# Swapping side chains on a minibinder for a VOC family protein

The binder covers a surface of β-strands, flanking loops and a short helical stretch on a VOC family protein from Tenacibaculum maritimum. Every structure and binding outcome here is computed, and none has been measured.

Target sequence: MQILGIKTIVPLFTDNVEESIEFYKKIGFNVIGDNKLSFENTKTEINIYKVFNDKTQSILGQQSADIFFISIEIEGLENYKEYLKLNNVIIEDIQNPPIGEYLYIRDPNGNRICIYEKYI

Starting binder, 88 residues: HFEGMTEEELEEGIEEAREEAEELIEEALEELDESGDESEENEQRRQFPYMIQEAMDDLKESENLAQSLNLLQIFQKALRFLIAEISQ

Structure prediction before any mutation:
Amino acid sequence: MQILGIKTIVPLFTDNVEESIEFYKKIGFNVIGDNKLSFENTKTEINIYKVFNDKTQSILGQQSADIFFISIEIEGLENYKEYLKLNNVIIEDIQNPPIGEYLYIRDPNGNRICIYEKYI
Amino acid sequence: HFEGMTEEELEEGIEEAREEAEELIEEALEELDESGDESEENEQRRQFPYMIQEAMDDLKESENLAQSLNLLQIFQKALRFLIAEISQ
């Protein structure tokens, strides 16, 4: 038995649920329920919640974007980078510390997503 | 501060934070009901506490306890802001 991580539920708050679903589908997530997505063979699930773009409700979105980002460990990062480029997803940054390679992208709401592979 | 907390301490903090958030949800809905405002804007405000409750229920499946506690505290802050806005 191999344990590759802990189950993490990431709530995403957006005023445009459909646009967010389409983005996450584009980067490799699968719909697993009503506004719920999972990246196949990972422990990360994203639940998308509608917020209206007013002062009271936008605080929730801003606080989440400023504090959290999604971080997903995968295998085959080189193939994934090519997939992202072919689908016109901008890779904002790439970091190569001694332990691995880390890609950074952003969703349409400004949420930061880190996808990485450890060298071993 | 969550760093250095044991799993048991995180679980206790989560239970406390969830209970407090649920109290804030009830308070927000009560304040909205007392306003008597049936406008579309106020109906949208009413959806916010229900959406937060749904998000908190979904969060029970998460094994990432530190993130869960942080999220619950963010929910509390947002709910307190909503209550303050209604009270103006």

The target's strands present Ile9, Pro11, Phe13 and Tyr49, and its helix adds Thr56, Ile59 and Leu60. Binder helices 2 and 3 lie across this largely nonpolar patch, while the loop joining them pairs with the backbone of target Lys7. Each variant is made from, and compared with, the best design so far, called the incumbent. Swaps always refer to the binder.

## 1. D58Y/E61Y/N70W

D58Y/E61Y/N70W underperforms the starting design in silico by a wide margin. On binder helix 2, Asp58 forms a salt bridge with target Lys36 and a hydrogen bond with target Tyr49, while Glu61 pairs with target Lys7. Binder Asn70, on helix 3, only grazes target Ile67. Tyrosines cannot preserve the charge pairs, which may explain the loss, but the variant has no reliable pose to inspect.

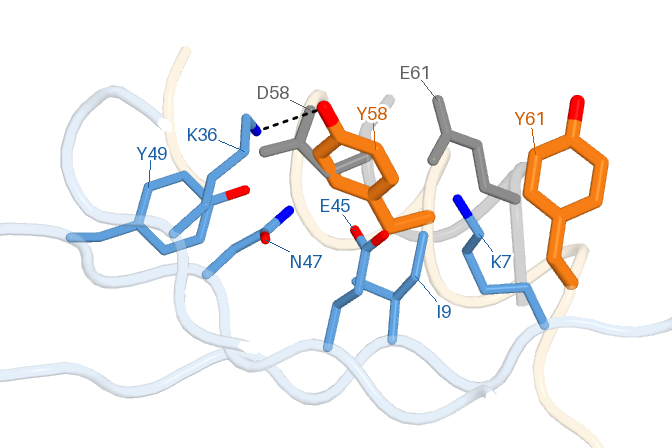
D58Y/E61Y near target Lys7, Lys36, Glu45 and Tyr49, with old side chains gray, new ones orange and target residues blue. The close-ups each come from a single predicted structure, whose polar contacts are dashed; the text counts only contacts that most of the models share.

## 2. E63F/Q67V/K77H

With E63F/Q67V/K77H, the modelled interface deteriorates sharply. Binder Glu63, in the connecting loop, rests against target Lys7 and hydrogen-bonds to its backbone, whereas Gln67 and Lys77 on helix 3 hardly reach the target. The new contacts are uncertain, but the loop swap is a reasonable suspect because that position has the most to lose.

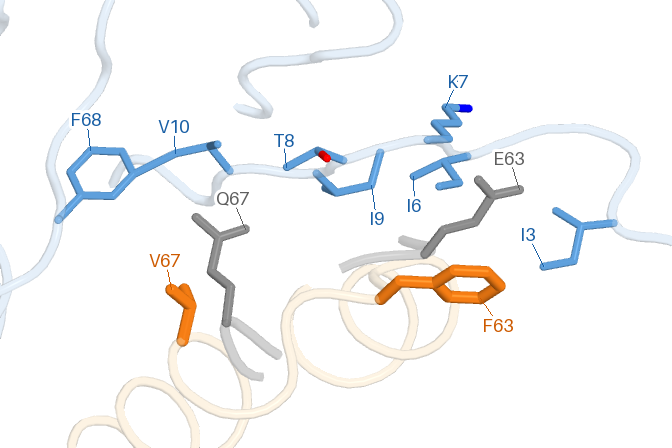
E63F/Q67V beside target Ile6, Lys7, Thr8, Ile9 and Val10.

## 3. A55M/S62R/E63W

A55M/S62R/E63W is predicted to be severely damaging. Binder Ala55 on helix 2 meets target Tyr49, and loop residues Ser62 and Glu63 meet target Ile9 and Lys7, respectively. All three replacements are larger, so crowding is plausible, though the prediction cannot place this binder dependably.

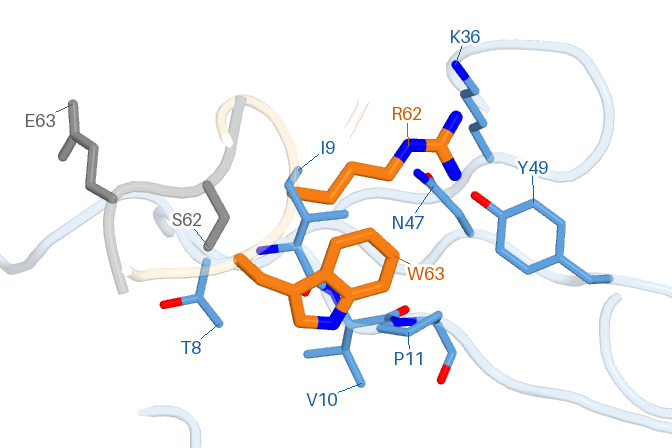
S62R/E63W laid onto the incumbent's pose, near target Thr8, Ile9, Lys36 and Tyr49.

## 4. E63L/K77E/F81V

E63L/K77E/F81V is computed to be strongly unfavorable, and its binding mode is unresolved. Besides replacing Glu63 in the binder loop and reversing a peripheral charge at position 77, it shrinks Phe81 on helix 3, whose ring covers target Thr56 and Ile59. Valine may be too short to span both.

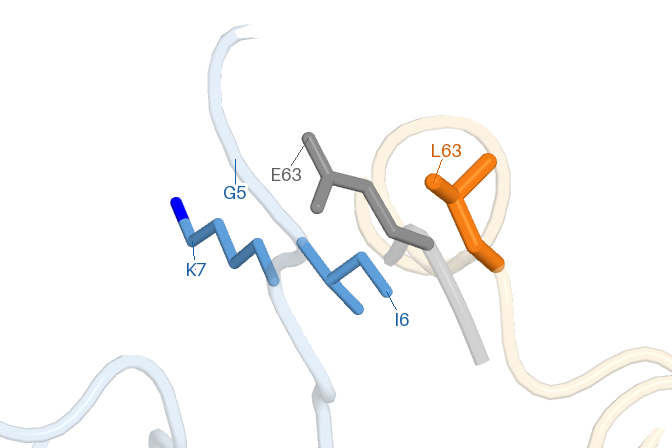
E63L next to target Gly5, Ile6 and Lys7.

## 5. N64K/K77L/E85S

N64K/K77L/E85S greatly underperforms the incumbent in silico. Binder Asn64 nestles between target Ile6 and Thr8 and shares a backbone hydrogen bond with target Lys7. The two helix 3 positions make only glancing contact. A long, positive side chain might unsettle the loop, an inference that cannot be checked without a trustworthy pose.

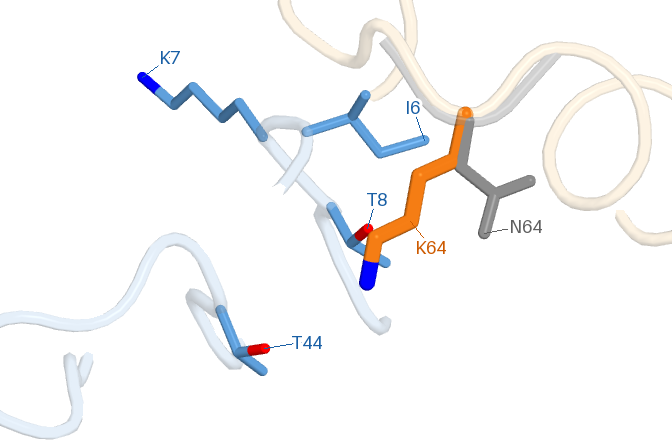
N64K superimposed on the incumbent's pose, with target Ile6, Lys7, Thr8 and Thr44.

## 6. E61F/N64Q/E85Q

For E61F/N64Q/E85Q, the predicted damage is large and the binder's placement is doubtful. Phenylalanine removes the charge that binder Glu61 offers target Lys7, and glutamine lengthens the side chain at loop position 64. Either could matter more than the change to binder Glu85, which only brushes target Thr56.

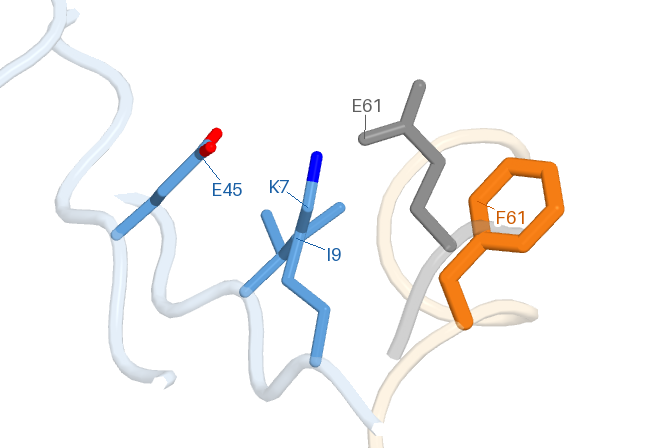
E61F among target Lys7, Ile9 and Glu45.

## 7. Q44S/L71M/E85L

Q44S/L71M/E85L makes the modelled interface deteriorate badly. Gln44 on binder helix 2 lies against target Phe52 and makes a backbone hydrogen bond to target Gln57, while Leu71 on helix 3 sits on target Pro11. Serine offers less packing surface and methionine is more flexible, but no convincing pose emerges, and the old contacts do not readily explain so large a loss.

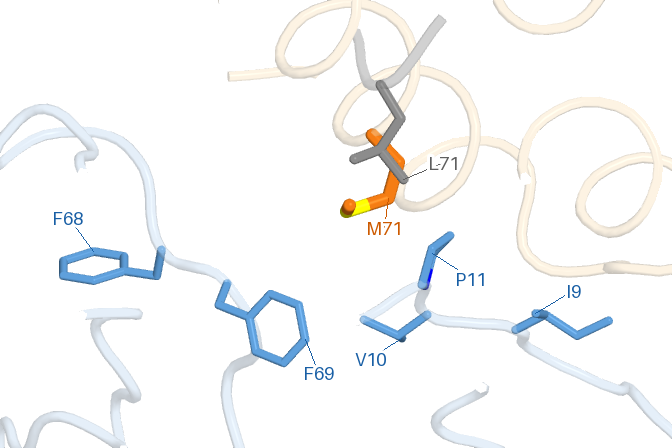
L71M near target Ile9, Val10, Pro11 and Phe69.

## 8. S62F/N64Y/Q67I

S62F/N64Y/Q67I is computed to be highly unfavorable, so the starting design remains the incumbent. Aromatic rings replace two small polar loop residues that fit against target Ile6, Thr8 and Ile9, and isoleucine replaces the lightly engaged binder Gln67. The new contacts cannot be assigned, but the loop may lack room for the rings.

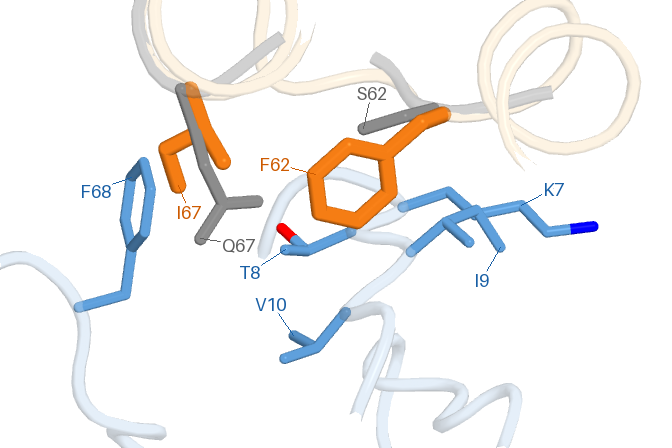
S62F/Q67I overlaid on the incumbent's pose, along target Lys7, Thr8, Ile9 and Val10.

## 9. M51S/N70M/I74N

M51S/N70M/I74N outperforms the starting design in silico, and all three swaps are carried forward. On binder helix 2, Met51 contacts target Phe13 and Tyr49. Serine keeps the Phe13 contact and adds a hydrogen bond to the backbone of target Lys50. Binder Gln47 now reaches target Lys50 and binder Ala55 reaches target Phe13, suggesting that the smaller residue lets the helix settle closer.

On helix 3, Met70 has no lasting contact, and Asn74 largely gives up isoleucine's packing against target Gln63 and Ile67. Ser51 is the likeliest source of the gain, although it is never tested alone.

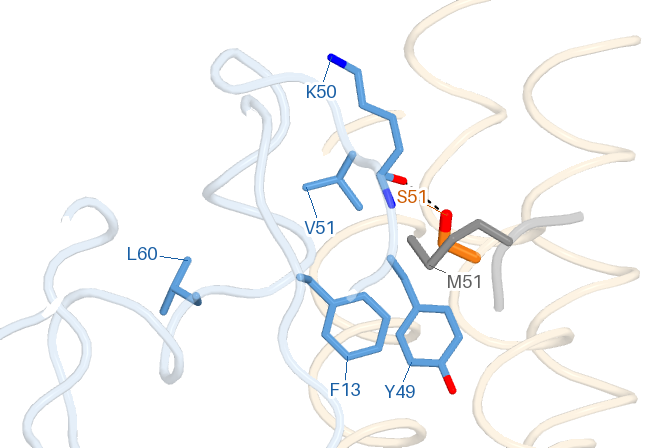
M51S with target Phe13, Tyr49 and Lys50.

## 10. A66S/L71I/L82I

A66S/L71I/L82I is predicted to be tolerated without a clear gain, so the incumbent stays. All three sit on binder helix 3. Position 66 remains out of contact, Ile71 preserves the packing against target Pro11, and Ile82 reaches target Thr56, which Leu82 no longer steadily touches. Elsewhere, binder Ser62 gains a hydrogen bond to the backbone of target Ile9, while binder Gln47 loses target Lys50. These small changes may cancel.

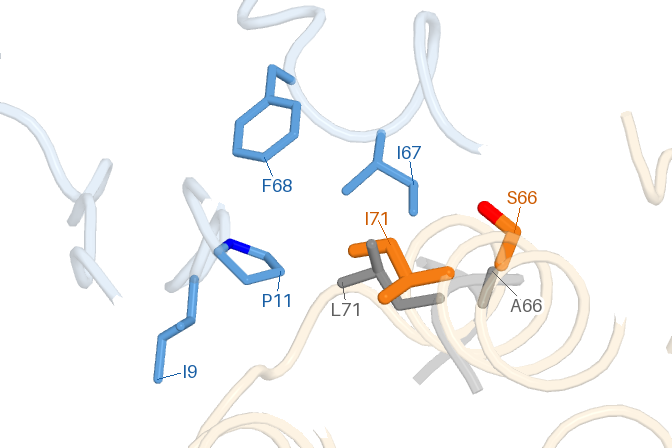
A66S/L71I near target Ile9, Pro11, Ile67 and Phe68.

## 11. E54Q/Q67Y/L82V

With E54Q/Q67Y/L82V, the modelled interface improves, and this variant becomes the incumbent. Where binder Gln67 only skims the strand, Tyr67 packs against target Thr8 and Val10. Gln54 on helix 2 retains the contact with target Tyr49. Binder Val82 just grazes target Thr56, which binder Ala78 now also contacts.

The ring plausibly fills space that glutamine leaves open, though the three swaps share the credit. The earlier valine and isoleucine at position 67 came with loop swaps, so they say little about this site alone.

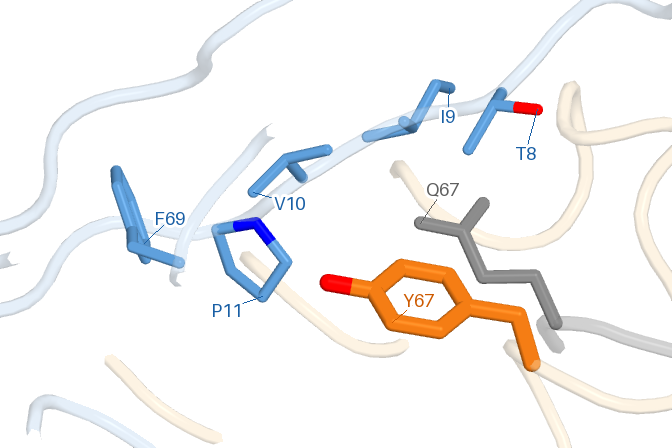
Q67Y alongside target Thr8, Ile9, Val10 and Pro11.

## 12. A55L/F75L/E85K

A55L/F75L/E85K is computed to be unfavorable and is dropped. Binder Leu55 adds target Pro11 to alanine's contacts. On helix 3, however, Phe75 spans target Pro11, Phe13 and Leu60, and Leu75 keeps only Phe13. Binder Lys85 finds no steady partner, and binder Ile52 and Ala78 lose target Phe13 and Thr56, respectively. Extra bulk at position 55 apparently does not replace the broad ring at 75, and may itself disturb the fit.

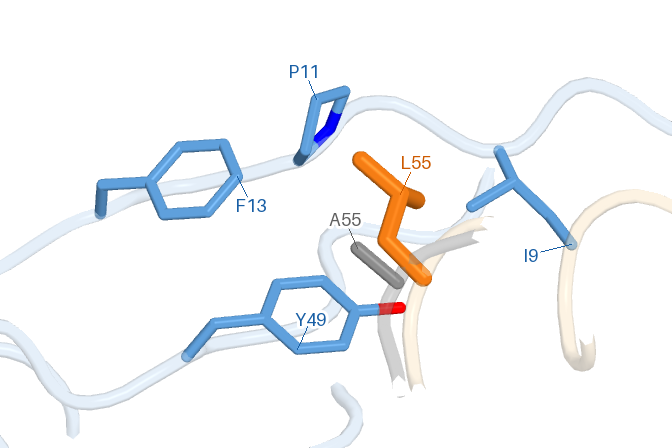
A55L amid target Ile9, Pro11, Phe13 and Tyr49.

## 13. H1S/F2Y/E3N

H1S/F2Y/E3N is predicted to be neutral and is not adopted. These residues lie in the binder's N-terminal loop and make no sustained target contact before or after, consistent with the lack of effect.

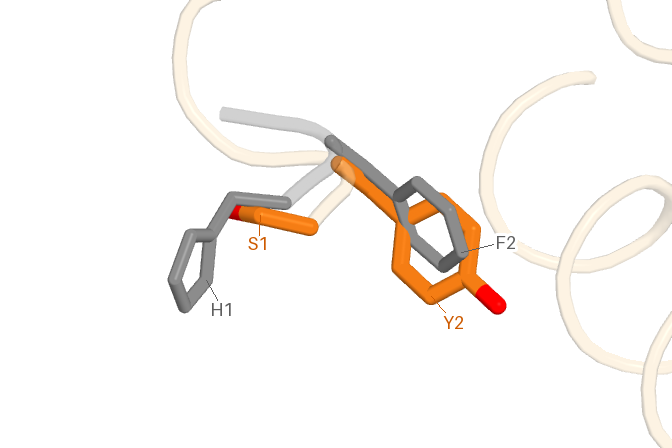
H1S/F2Y, with no target residue near enough to draw.

## 14. Q47R/F48W/S62T

Q47R/F48W/S62T underperforms heavily in silico and yields no dependable pose. On binder helix 2, Gln47 lies against target Lys50 and Phe52, and Phe48 fits among target Val51, Thr56 and Leu60. In the loop, Ser62 touches target Ile9 and hydrogen-bonds to the backbone of target Lys7. Arginine could repel Lys50, tryptophan could overfill its site, and threonine's methyl group could crowd the loop.

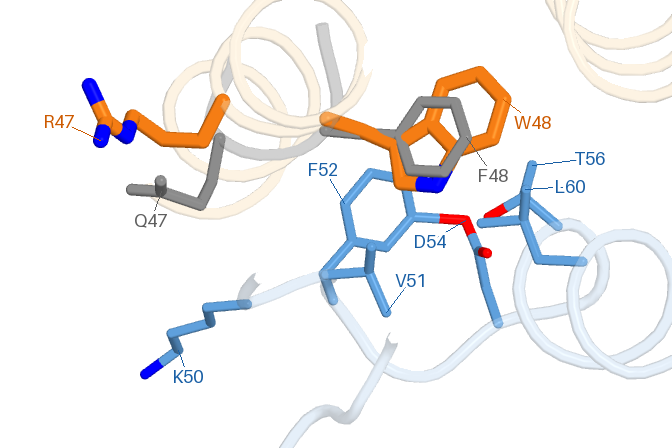
Q47R/F48W with target Lys50, Val51, Phe52, Thr56 and Leu60.

## 15. S51M/A55G/Y67Q

S51M/A55G/Y67Q is predicted to be very damaging, leaving the binding mode unclear. Two swaps restore starting residues, removing the hydroxyl near target Lys50 and the ring on target Thr8 and Val10. Glycine deletes the methyl group facing target Phe13 and Tyr49, and tends to destabilize helices. Because the starting design has a defined pose with Met51 and Gln67, glycine may well contribute.

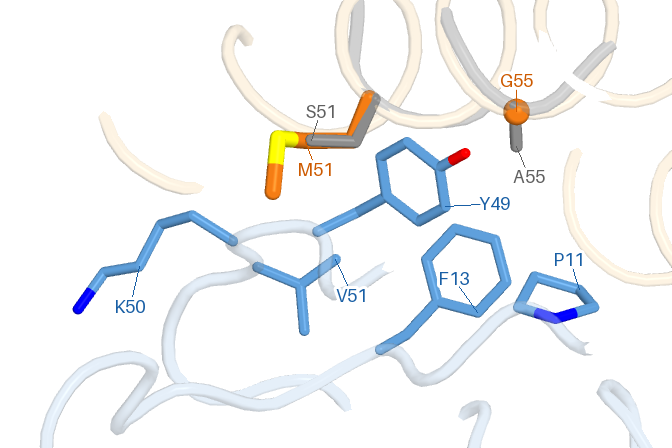
S51M/A55G placed on the incumbent's pose, near target Phe13, Tyr49 and Lys50.

## 16. Q44L/L71A/F81M

With Q44L/L71A/F81M, the modelled interface deteriorates, and the incumbent stands. Binder Leu44 keeps the contact with target Phe52, but Ala71 no longer reaches target Pro11. Binder Met81 meets target Gln63 in place of Lys55, Thr56 and Ile59.

The changes spread: binder Asp58 loses its salt bridge to target Lys36, and binder Phe75 and Ala78 lose target Leu60 and Thr56, respectively. New contacts from binder Glu41 to target Phe52 and from binder Ser62 to the backbone of target Ile9 seem not to compensate. Reduced packing along helix 3 may let the whole binder shift.

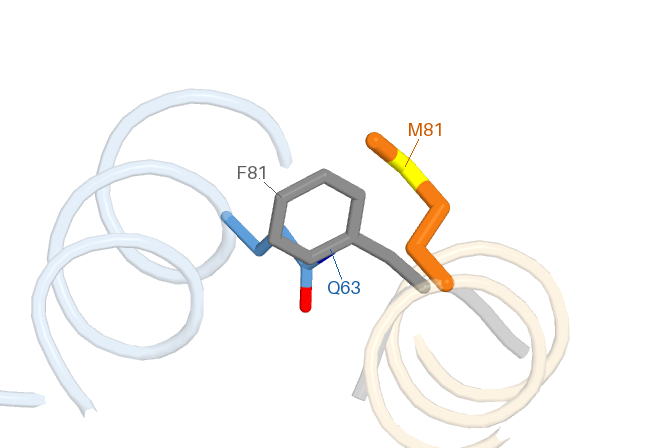
F81M beside target Gln63, with the old binder laid onto the new pose.

## The final design and what the target wants

The best design is variant 11, which combines M51S/N70M/I74N with E54Q/Q67Y/L82V. It far outperforms the start in silico, and its interface is confidently predicted.

Final sequence: HFEGMTEEELEEGIEEAREEAEELIEEALEELDESGDESEENEQRRQFPYSIQQAMDDLKESENLAYSLMLLQNFQKALRFVIAEISQ

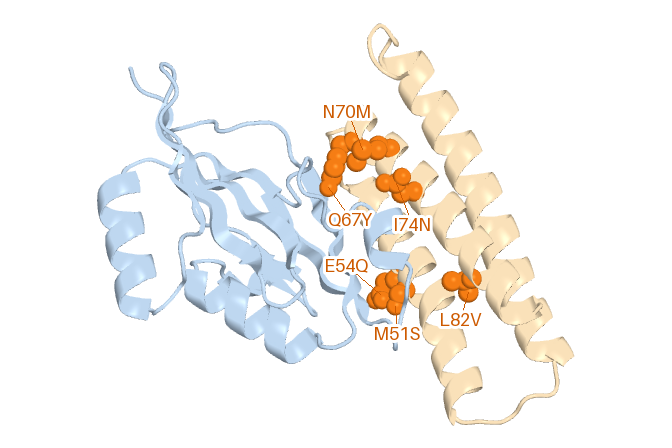
The whole final complex, with the target pale blue, the binder pale orange and side chains that differ from the start as orange spheres.

Because swaps come in groups, preferences at single positions remain inferences. On binder helix 2, the predictions favor small residues facing target Phe13: serine at 51, which also bonds to the target backbone, and alanine at 55. Around them, they favor keeping Gln47 against target Lys50 and Phe52, Phe48 against target Val51 and Leu60, and an acidic Asp58 opposite target Lys36.

In the binder loop, they favor the polar Ser62, Glu63 and Asn64, which hydrogen-bond to the backbone of target Lys7. Helix 3 calls for aromatic and aliphatic packing: Tyr67 on target Thr8 and Val10, leucine or isoleucine at 71 on target Pro11, Phe75 spanning strand and helix, and Phe81 on target Thr56 and Ile59.

The predictions disfavor variants that put bulky residues in the loop, replace the acids at 58 and 61 with aromatics, change the size of residue 55, or trim the side chains at 71, 75 and 81. The binder's N-terminus appears free to vary.